A nanobody against Perkinsus profilin

A tryptophan in the first helix of profilin from Perkinsus marked the site bound in these nanobody models, a surface where the two ends of the target chain lay close together. All structures were computed, and computation rather than measurement also decided whether a mutation strengthened binding, weakened it or left it unchanged.

Target sequence: MSWNDYISHYLLSEGKCYAGALGNSSDYKLFAAQGASSEEEGWAATFSEDFVAEVLVDEVTEQTEKVTINEATTLREAMETGTTSHGLFIGGQKYRIVKYETDFDCAGQEVICLFGALGKKGVCVINTGTMLVMGMYDEELGQTGGNCKSACAAFAEFLLQNM

Starting nanobody sequence: QVQLQESGGGLVQAGGSLRLSCAASGRTDSINGMAWFRQTPGKEREFVAAIFWKGGNRLYADSVKGRLTISRGNAKNTVSLQMNVLKPDDTAVYYCAAESLSGSAAVEYWGQGTQVTVSS

The predicted pose of the binder on its target:
């Protein structure tokens, strides 16, 4: 099985997530992505090349600042600290961090689990210490954050047990 | 590197059963599990089932759920595929594969395949 086949099996086959990805914990870069219909849908949902964004630096004065967004860097900040300097960006979209657990139990190990939300969409990211598991859900597709988290946890458990 | 030998293929009537076996030899210390794939002429190879050593995880394609069972064999680095209630659509060459998972790499080693033919 390719990594895309594992993503499909654990995250996509029961419709719990509409897209998923795997990354390296060493540099927070994704190396595989898969969507329900194609690999290209997976990459589109989970990854964007660097881009310039205007980020609000003072809410009272409405001052903004131009910042180059590298998504792997925003993911590293989020997963390592539970916060980000300029936002958590995944697939060119800004997600609000709504949960950050450093003691999530997965196969008897404590791992980092993070949830991001954007309206009716959300993302679950689990860092096993060597690999990142990313699952994305959309409530308009009948998906839930709970089922997405369970699928990501099952995949992370498989990785911890067999690698 | 890793050599895989399938056995147990053949001709069977619809509704019948077969048991395939596969043994891996060579440099097997990096092998995390073993799998079965199948291929009909003119189609891409499709996943059937996999089993992994440490976690004991068993994975199945939806098309075979409830009819096919993957198990570890008695010998080290050996797997079997118990195939029940066979259908003509199960006619294919069945390939054994060894799965090696290392960091961002997923590497497969392939056997030569064994023919399974299900007659109506």
């Amino acid at each position: 099985m390719s990594w895309n086949d594992y993503i499909s099996h654990y995250l996509l086959s029961e419709g719990k997530c509409y897209a998923g990805a795997l990354g390296n914990s060493s540099d927070y870069k994704l190396f595989a992505a898969q969507g329900a219909s194609s690999e290209e849908e997976g990459w589109a949902a989970t990854f964007s090349e660097d881009f310039v964004a205007e980020v609000l630096v003072d809410e009272v004065t409405e001052q903004t600042e131009k910042v180059t967004i590298n998504e792997a860097t925003t993911l590293r900040e989020a997963m390592e600290t539970g916060t980000t300097s300029h936002g958590l960006f995944i697939g060119g979209q800004k997600y609000r961090i709504v949960k950050y657990e450093t003691d999530f139990d997965c196969a008897g190990q404590e791992v980092i689990c993070l949830f991001g939300a954007l309206g009716k969409k959300g993302v679950c990211v689990i860092n096993t210490g060597t690999m990142l598991v990313m699952g994305m859900y959309d409530e308009e597709l009948g998906q839930t954050g709970g089922n997405c988290k369970s699928a990501c946890a099952a995949f992370a458990e498989f990785l911890l047990q067999n690698m | 590197q890793v050599q895989l030998q399938e056995s147990g293929g053949g001709l069977v009537q619809a509704g019948g059963s077969l048991r395939l076996s596969c043994a891996a030899s060579g440099r097997t210390d990096s092998i995390n599990g073993m799998a079965w794939f199948r291929q009909t002429p003119g189609k891409e190879r499709e996943f059937v089932a996999a089993i992994f050593w440490k976690g004991g995880n068993r994975l199945y394609a939806d098309s075979v759920k409830g009819r096919l069972t993957i198990s570890r064999g008695n010998a080290k680095n050996t797997v079997s595929l118990q195939m029940n209630v066979l259908k003509p659509d199960d006619t294919a060459v069945y390939y054994c594969a060894a799965e090696s998972l290392s960091g961002s790499a997923a590497v497969e080693y392939w056997g030569q395949g064994t023919q399974v033919t299900v007659s109506s």

Numbering ran sequentially along each chain, with no antibody scheme. In the starting model, the nanobody's CDR3 lay against target W3 and its neighbours, CDR2 against target Y6, H9, F158 and N162, and framework residues F37 and F47 against target M1. Each design was made from the baseline, meaning the best nanobody up to that point, and compared with it.

The first design combined E99Q and S104H in CDR3. E99 had hydrogen-bonded to the backbone of target M1, while S104 had rested on target F31 and bonded through its backbone to target W3. The modelled interaction became far weaker. No reliable complex emerged, so losing the charge and adding a bulky ring both remained possible causes.

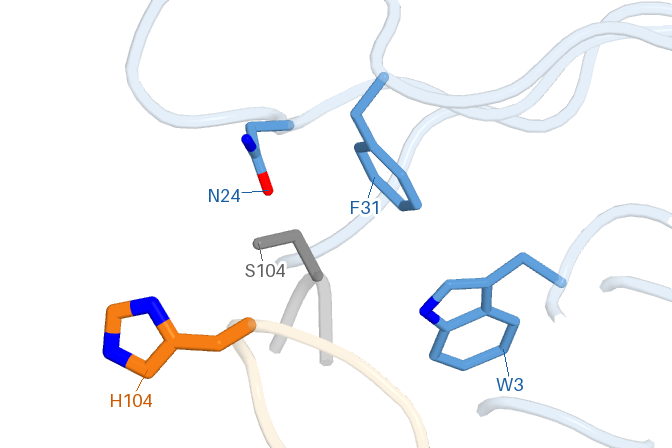
S104H beside target W3, N24 and F31, with the old side chain in gray, the new one in orange and target residues in blue. Throughout, dashed lines are the polar contacts of just the one model drawn; the text goes by what most predictions agree on, which may be fewer bonds.

L59P and S102D changed a CDR2 leucine that lay against target M1 and H9 and a CDR3 serine that only grazed target M163. The result was a much weaker modelled interaction, with no dependable placement of the nanobody. Proline lacks a backbone NH and may have distorted the strand, although its effect was not separated from the aspartate's.

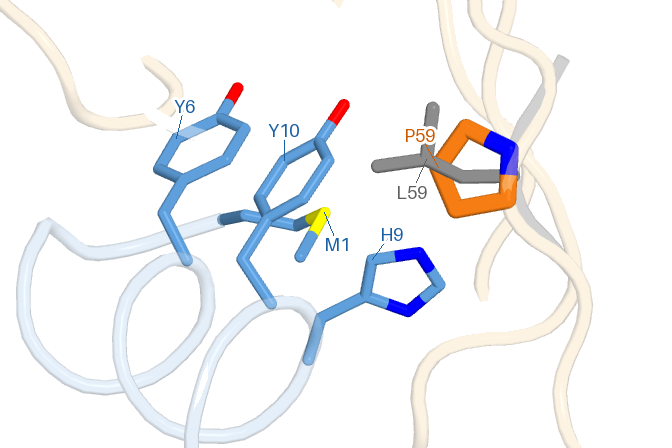
L59P overlaid on the baseline pose, with target M1, Y6, H9 and Y10.

E99I was paired with L101F. The glutamate had bonded to the backbone of target M1, and the leucine had nestled among target W3, Y6, F158 and M163. This pair weakened the modelled interaction greatly and left the binding geometry uncertain. A rigid phenyl ring may have fitted poorly in the leucine's space, but either mutation could have been responsible.

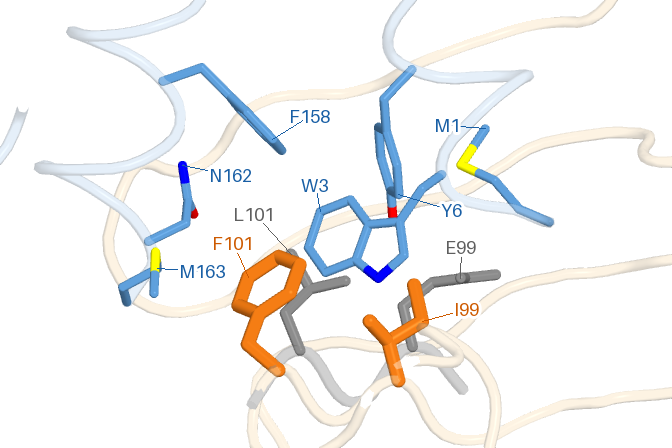
L101F and E99I among target M1, W3, Y6, F158 and M163.

Next came G55A and A105D. The backbone of G55 in CDR2 had hydrogen-bonded to target N162, and A105 in CDR3 had just brushed target W3. The modelled interaction was far weaker, and no trustworthy contacts could be read. Alanine might have restricted the loop, or aspartate might have put an unwelcome charge beside the tryptophan.

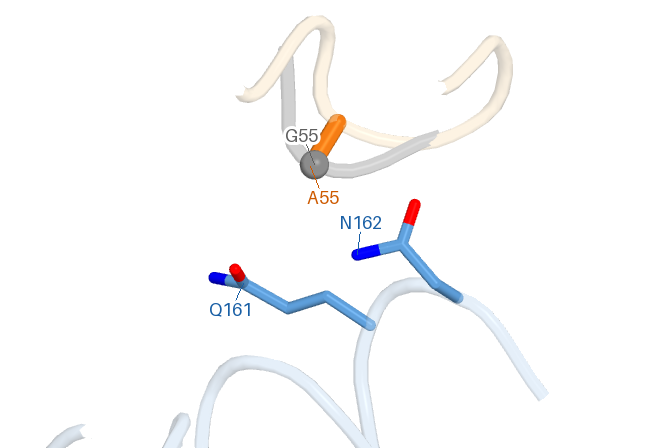
G55A beside target Q161 and N162.

N32R and L101R replaced a CDR1 asparagine bonded to the backbone of target N162 and the leucine seated among profilin's aromatic rings. With these arginines, the modelled interaction weakened sharply. The nanobody found no convincing position, plausibly because a long, charged side chain at 101 would be costly to bury in such hydrophobic surroundings.

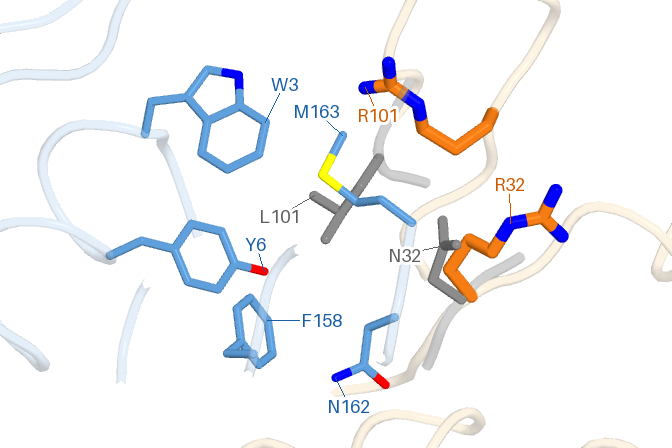
L101R and N32R overlaid on the baseline pose, with target W3, Y6, F158, N162 and M163.

Another design carried F52W and S102N. F52 in CDR2 had pressed against target Y6, F158 and N162, whereas S102 had scarcely reached target M163. A far weaker modelled interaction followed, without a well-defined complex. The larger indole may have crowded the target's rings, though the asparagine could not be excluded as a cause.

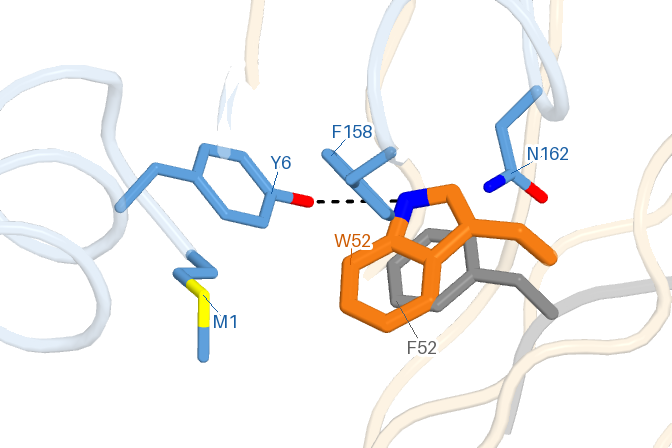
F52W with target M1, Y6, F158 and N162.

F52M, made alone, put a flexible side chain where the phenyl ring had met target Y6, F158 and N162. It left the modelled interaction much weaker. No reliable structure showed why, but the result suggested that hydrophobicity was insufficient here and that the ring's flat shape mattered.

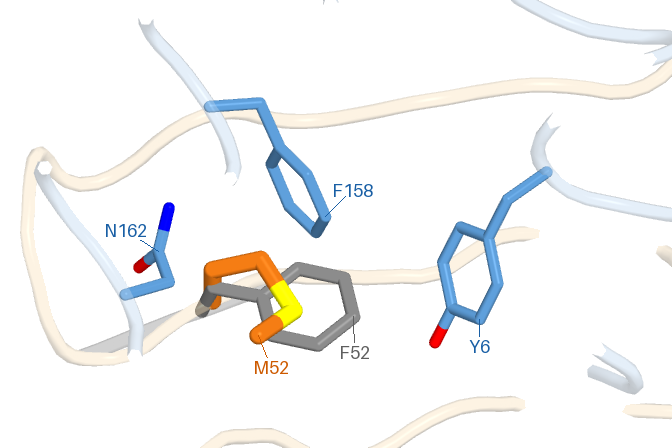
F52M overlaid on the baseline pose, with target Y6, F158 and N162.

A106V enlarged a CDR3 alanine that had touched target W3. The modelled interaction got stronger. Valine kept that contact and also reached target M1, S2 and Y6, while new hydrogen bonds joined nanobody E99 to target Y6 and the backbone of nanobody G103 to target W3. The added methyl groups probably filled spare room against the first helix and helped settle the loop. This design became the baseline.

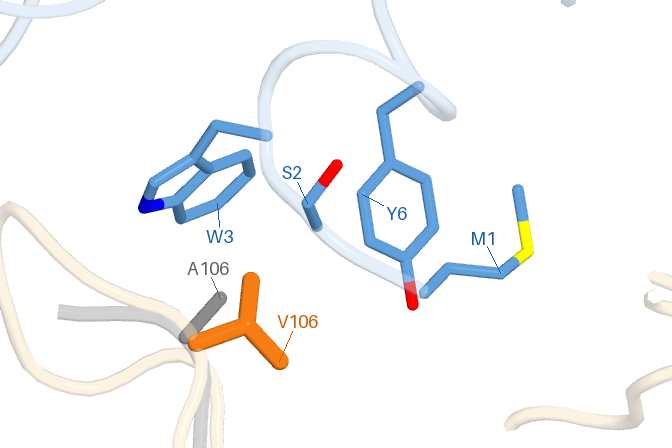
A106V with target M1, S2, W3 and Y6.

N57T and S102Q were then made together. N57 in CDR2 had leaned on target F158 and hydrogen-bonded to target N162, while S102 had no persistent contact in this baseline. The pair strengthened the modelled interaction, and both were carried forward. Threonine kept the asparagine's contacts, as suited a side chain with both a methyl and a hydroxyl, and Q102 found no lasting partner. Nanobody K54 gained a hydrogen bond to the backbone of target M163, but V106 lost its packing against target M1, S2 and Y6. These mixed changes did not clearly explain the gain.

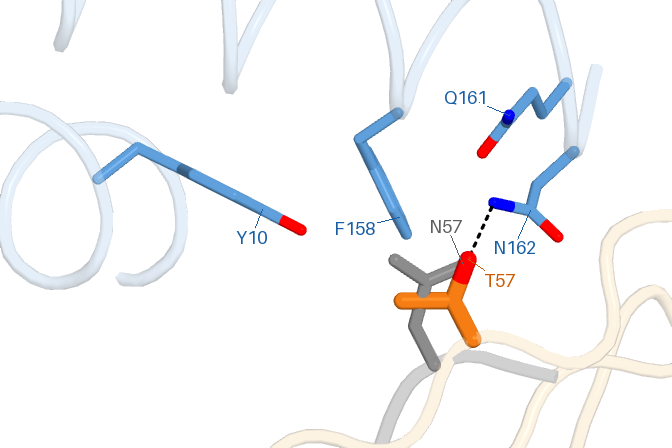
N57T with target Y10, F158, Q161 and N162.

G103E and E108D both altered CDR3. The glycine's backbone had bonded to target W3, and the glutamate had lain against target M1 while bonding to its backbone. The modelled interaction came out far weaker. E103 made no stable contact, and the shorter D108 kept the hydrogen bond but lost the packing. Nanobody K54 came to rest on target N162, but it and N32 lost their bonds to profilin's tail, and L101 left target Y6. Together the mutations appeared to loosen the fit across the site.

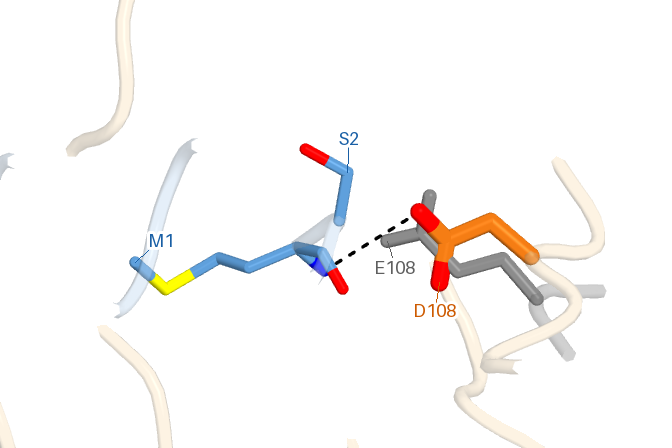
E108D beside target M1 and S2.

In CDR2, F52L and G56R replaced the ring facing target Y6, F158 and N162 and a glycine in glancing contact with that same asparagine. The modelled interaction weakened greatly, and the nanobody could not be placed with confidence. Leucine may have been a poor substitute for a flat ring, or arginine may have strained the turn.

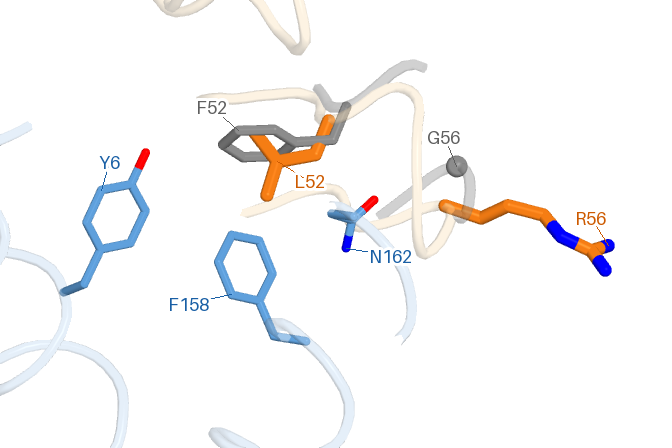
G56R and F52L overlaid on the baseline pose, with target Y6, F158 and N162.

G55A was then made alone, at the glycine whose backbone bonded to target N162. This gave a weaker modelled interaction. Alanine kept the bond and touched target Q161, and nanobody K54 and L59 gained packing against target N162 and Y10, respectively. However, nanobody N32 and K54 lost their hydrogen bonds to profilin's tail, L101 left target W3, and nanobody D62 approached the similarly charged target E14. The methyl group seemed to shift the whole binder, at a cost that outweighed the new contacts.

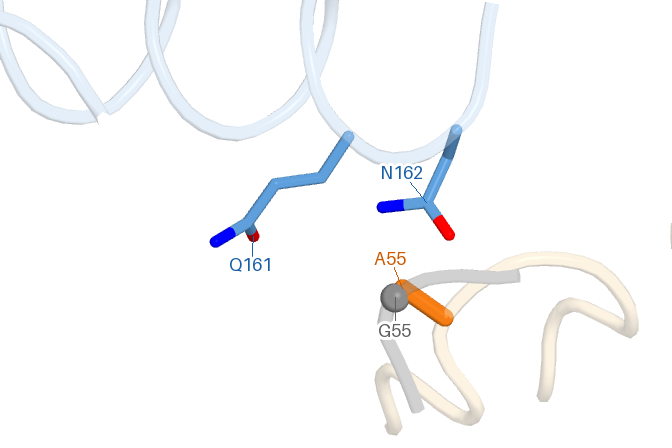
G55A with target Q161 and N162.

G56S was combined with E99V. G56 had only skimmed target N162, while E99 had hydrogen-bonded to target Y6 and the backbone of target M1. The modelled interaction turned much weaker, with no credible complex to explain it. Serine may have cost the turn some flexibility, or valine may have fitted poorly at the base of CDR3.

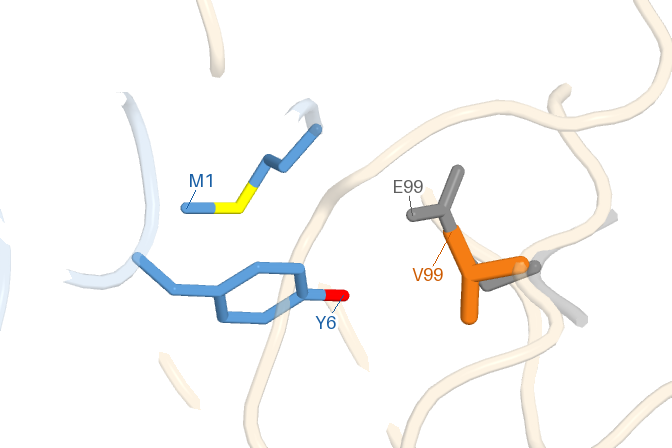
E99V overlaid on the baseline pose, with target M1 and Y6.

F52Y added a hydroxyl to the ring that sat against target Y6, F158 and N162. That alone made the modelled interaction far weaker and the nanobody's placement uncertain. The ring's tip probably had neither room nor a hydrogen-bonding partner for a polar group.

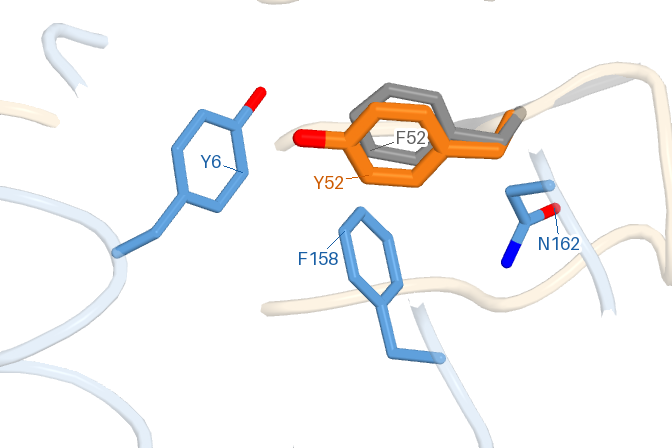
F52Y overlaid on the baseline pose, with target Y6, F158 and N162.

G56L and L59S changed the glycine at the edge of target N162 and the leucine resting on target H9. A much weaker modelled interaction resulted, with no settled binding geometry. Serine would offer the histidine less surface, and leucine could have hindered the CDR2 turn, but neither effect was isolated.

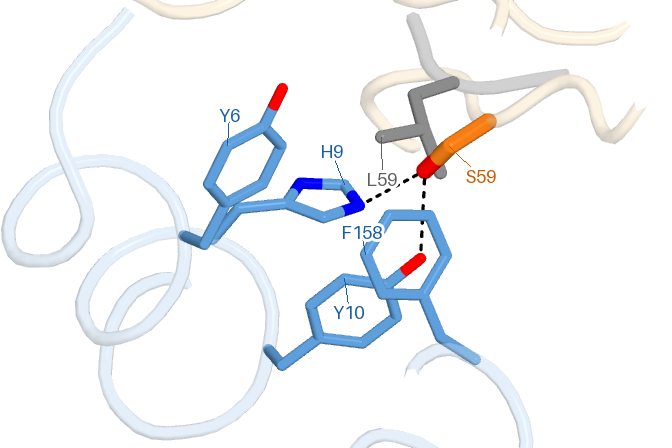
L59S with target Y6, H9, Y10 and F158.

E99I was next paired with S104E. E99 had bonded to target Y6 and the backbone of target M1, and S104 had touched target F31 while its backbone bonded to target W3. The modelled interaction grew stronger, and both mutations entered the baseline. E104 retained the serine's contacts and reached target N24 with a new hydrogen bond. I99 gave up the glutamate's bonds and merely grazed target Y6. Nanobody V106 regained that tyrosine, while L101 lost it and target F158. The new bond may have contributed, although neither mutation was tested alone. Tolerance of isoleucine here also pointed to L101F as the likelier problem in the earlier pairing, albeit on a different baseline.

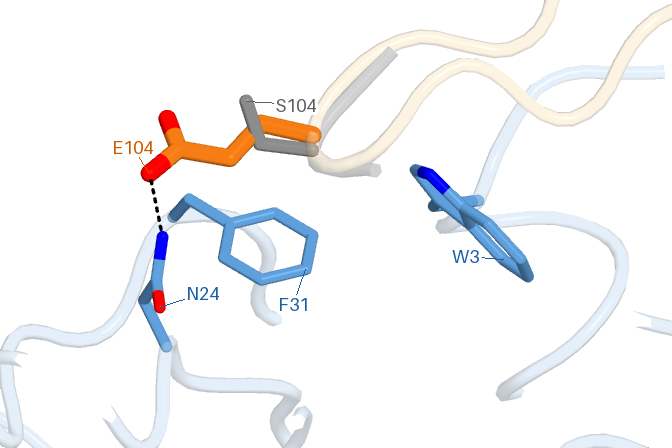
S104E with target W3, N24 and F31.

F52I and E108D replaced the ring against target Y6, F158 and N162 and shortened the glutamate that held target M1. The modelled interaction was far weaker, and no reliable complex formed. Loss of the ring was a likely cause, given the other results at 52, though the shorter acid could also have contributed.

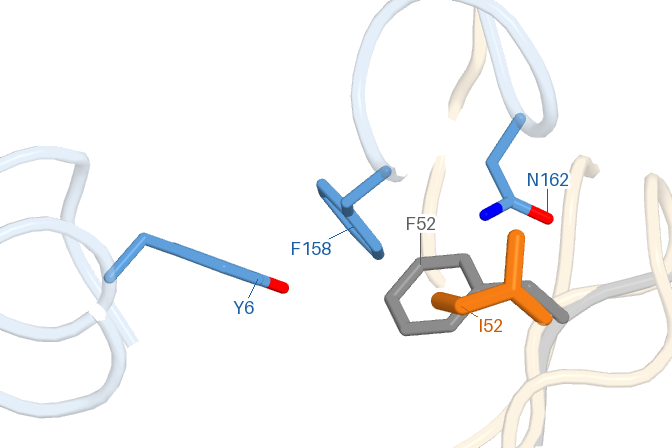
F52I overlaid on the baseline pose, with target Y6, F158 and N162.

The best design overall carried N57T, E99I, S102Q, S104E and A106V. Its modelled interaction was far stronger than the starting nanobody's, and its interface was predicted with confidence.

Final nanobody sequence: QVQLQESGGGLVQAGGSLRLSCAASGRTDSINGMAWFRQTPGKEREFVAAIFWKGGTRLYADSVKGRLTISRGNAKNTVSLQMNVLKPDDTAVYYCAAISLQGEAVVEYWGQGTQVTVSS

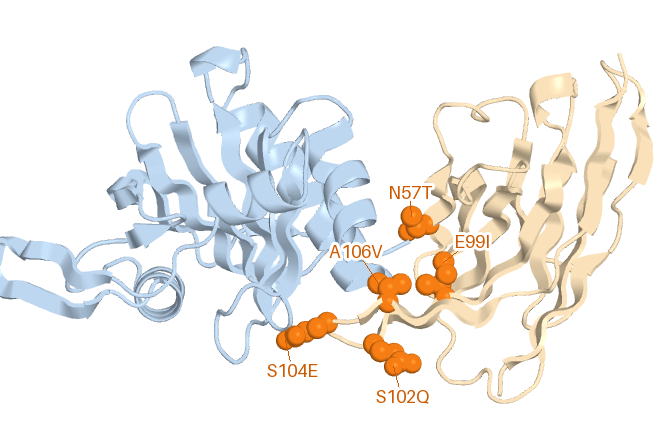
The whole final complex, with profilin in pale blue, the nanobody in pale orange and side chains that differ from the start as orange spheres.

The predictions favored a binder that met profilin's aromatic residues with closely fitted hydrophobic side chains. These were phenylalanine at 52 against target Y6 and F158, leucine at 101 against target W3 and M163, leucine at 59 against target Y6 and H9, and valine rather than alanine at 106 against target W3 and Y6. Around this core, nanobody F37, F47 and E108 held target M1, while N32, K54, G55 and T57 hydrogen-bonded to the target's carboxyl-terminal end. The backbone at nanobody 103 and 104 bonded to target W3, and glutamate at 104 was long enough to reach target N24.

The predictions argued most clearly against replacing nanobody F52, where methionine and tyrosine each sufficed to weaken modelled binding greatly, and against alanine in place of G55. With less certainty, because the mutations came in pairs, they disfavored larger or charged residues at 101, proline or serine at 59, a shorter acid at 108 and side chains on the glycines at 56 and 103. The hydrogen bonds of nanobody E99 were dispensable in the models, at least when isoleucine there was accompanied by glutamate at 104.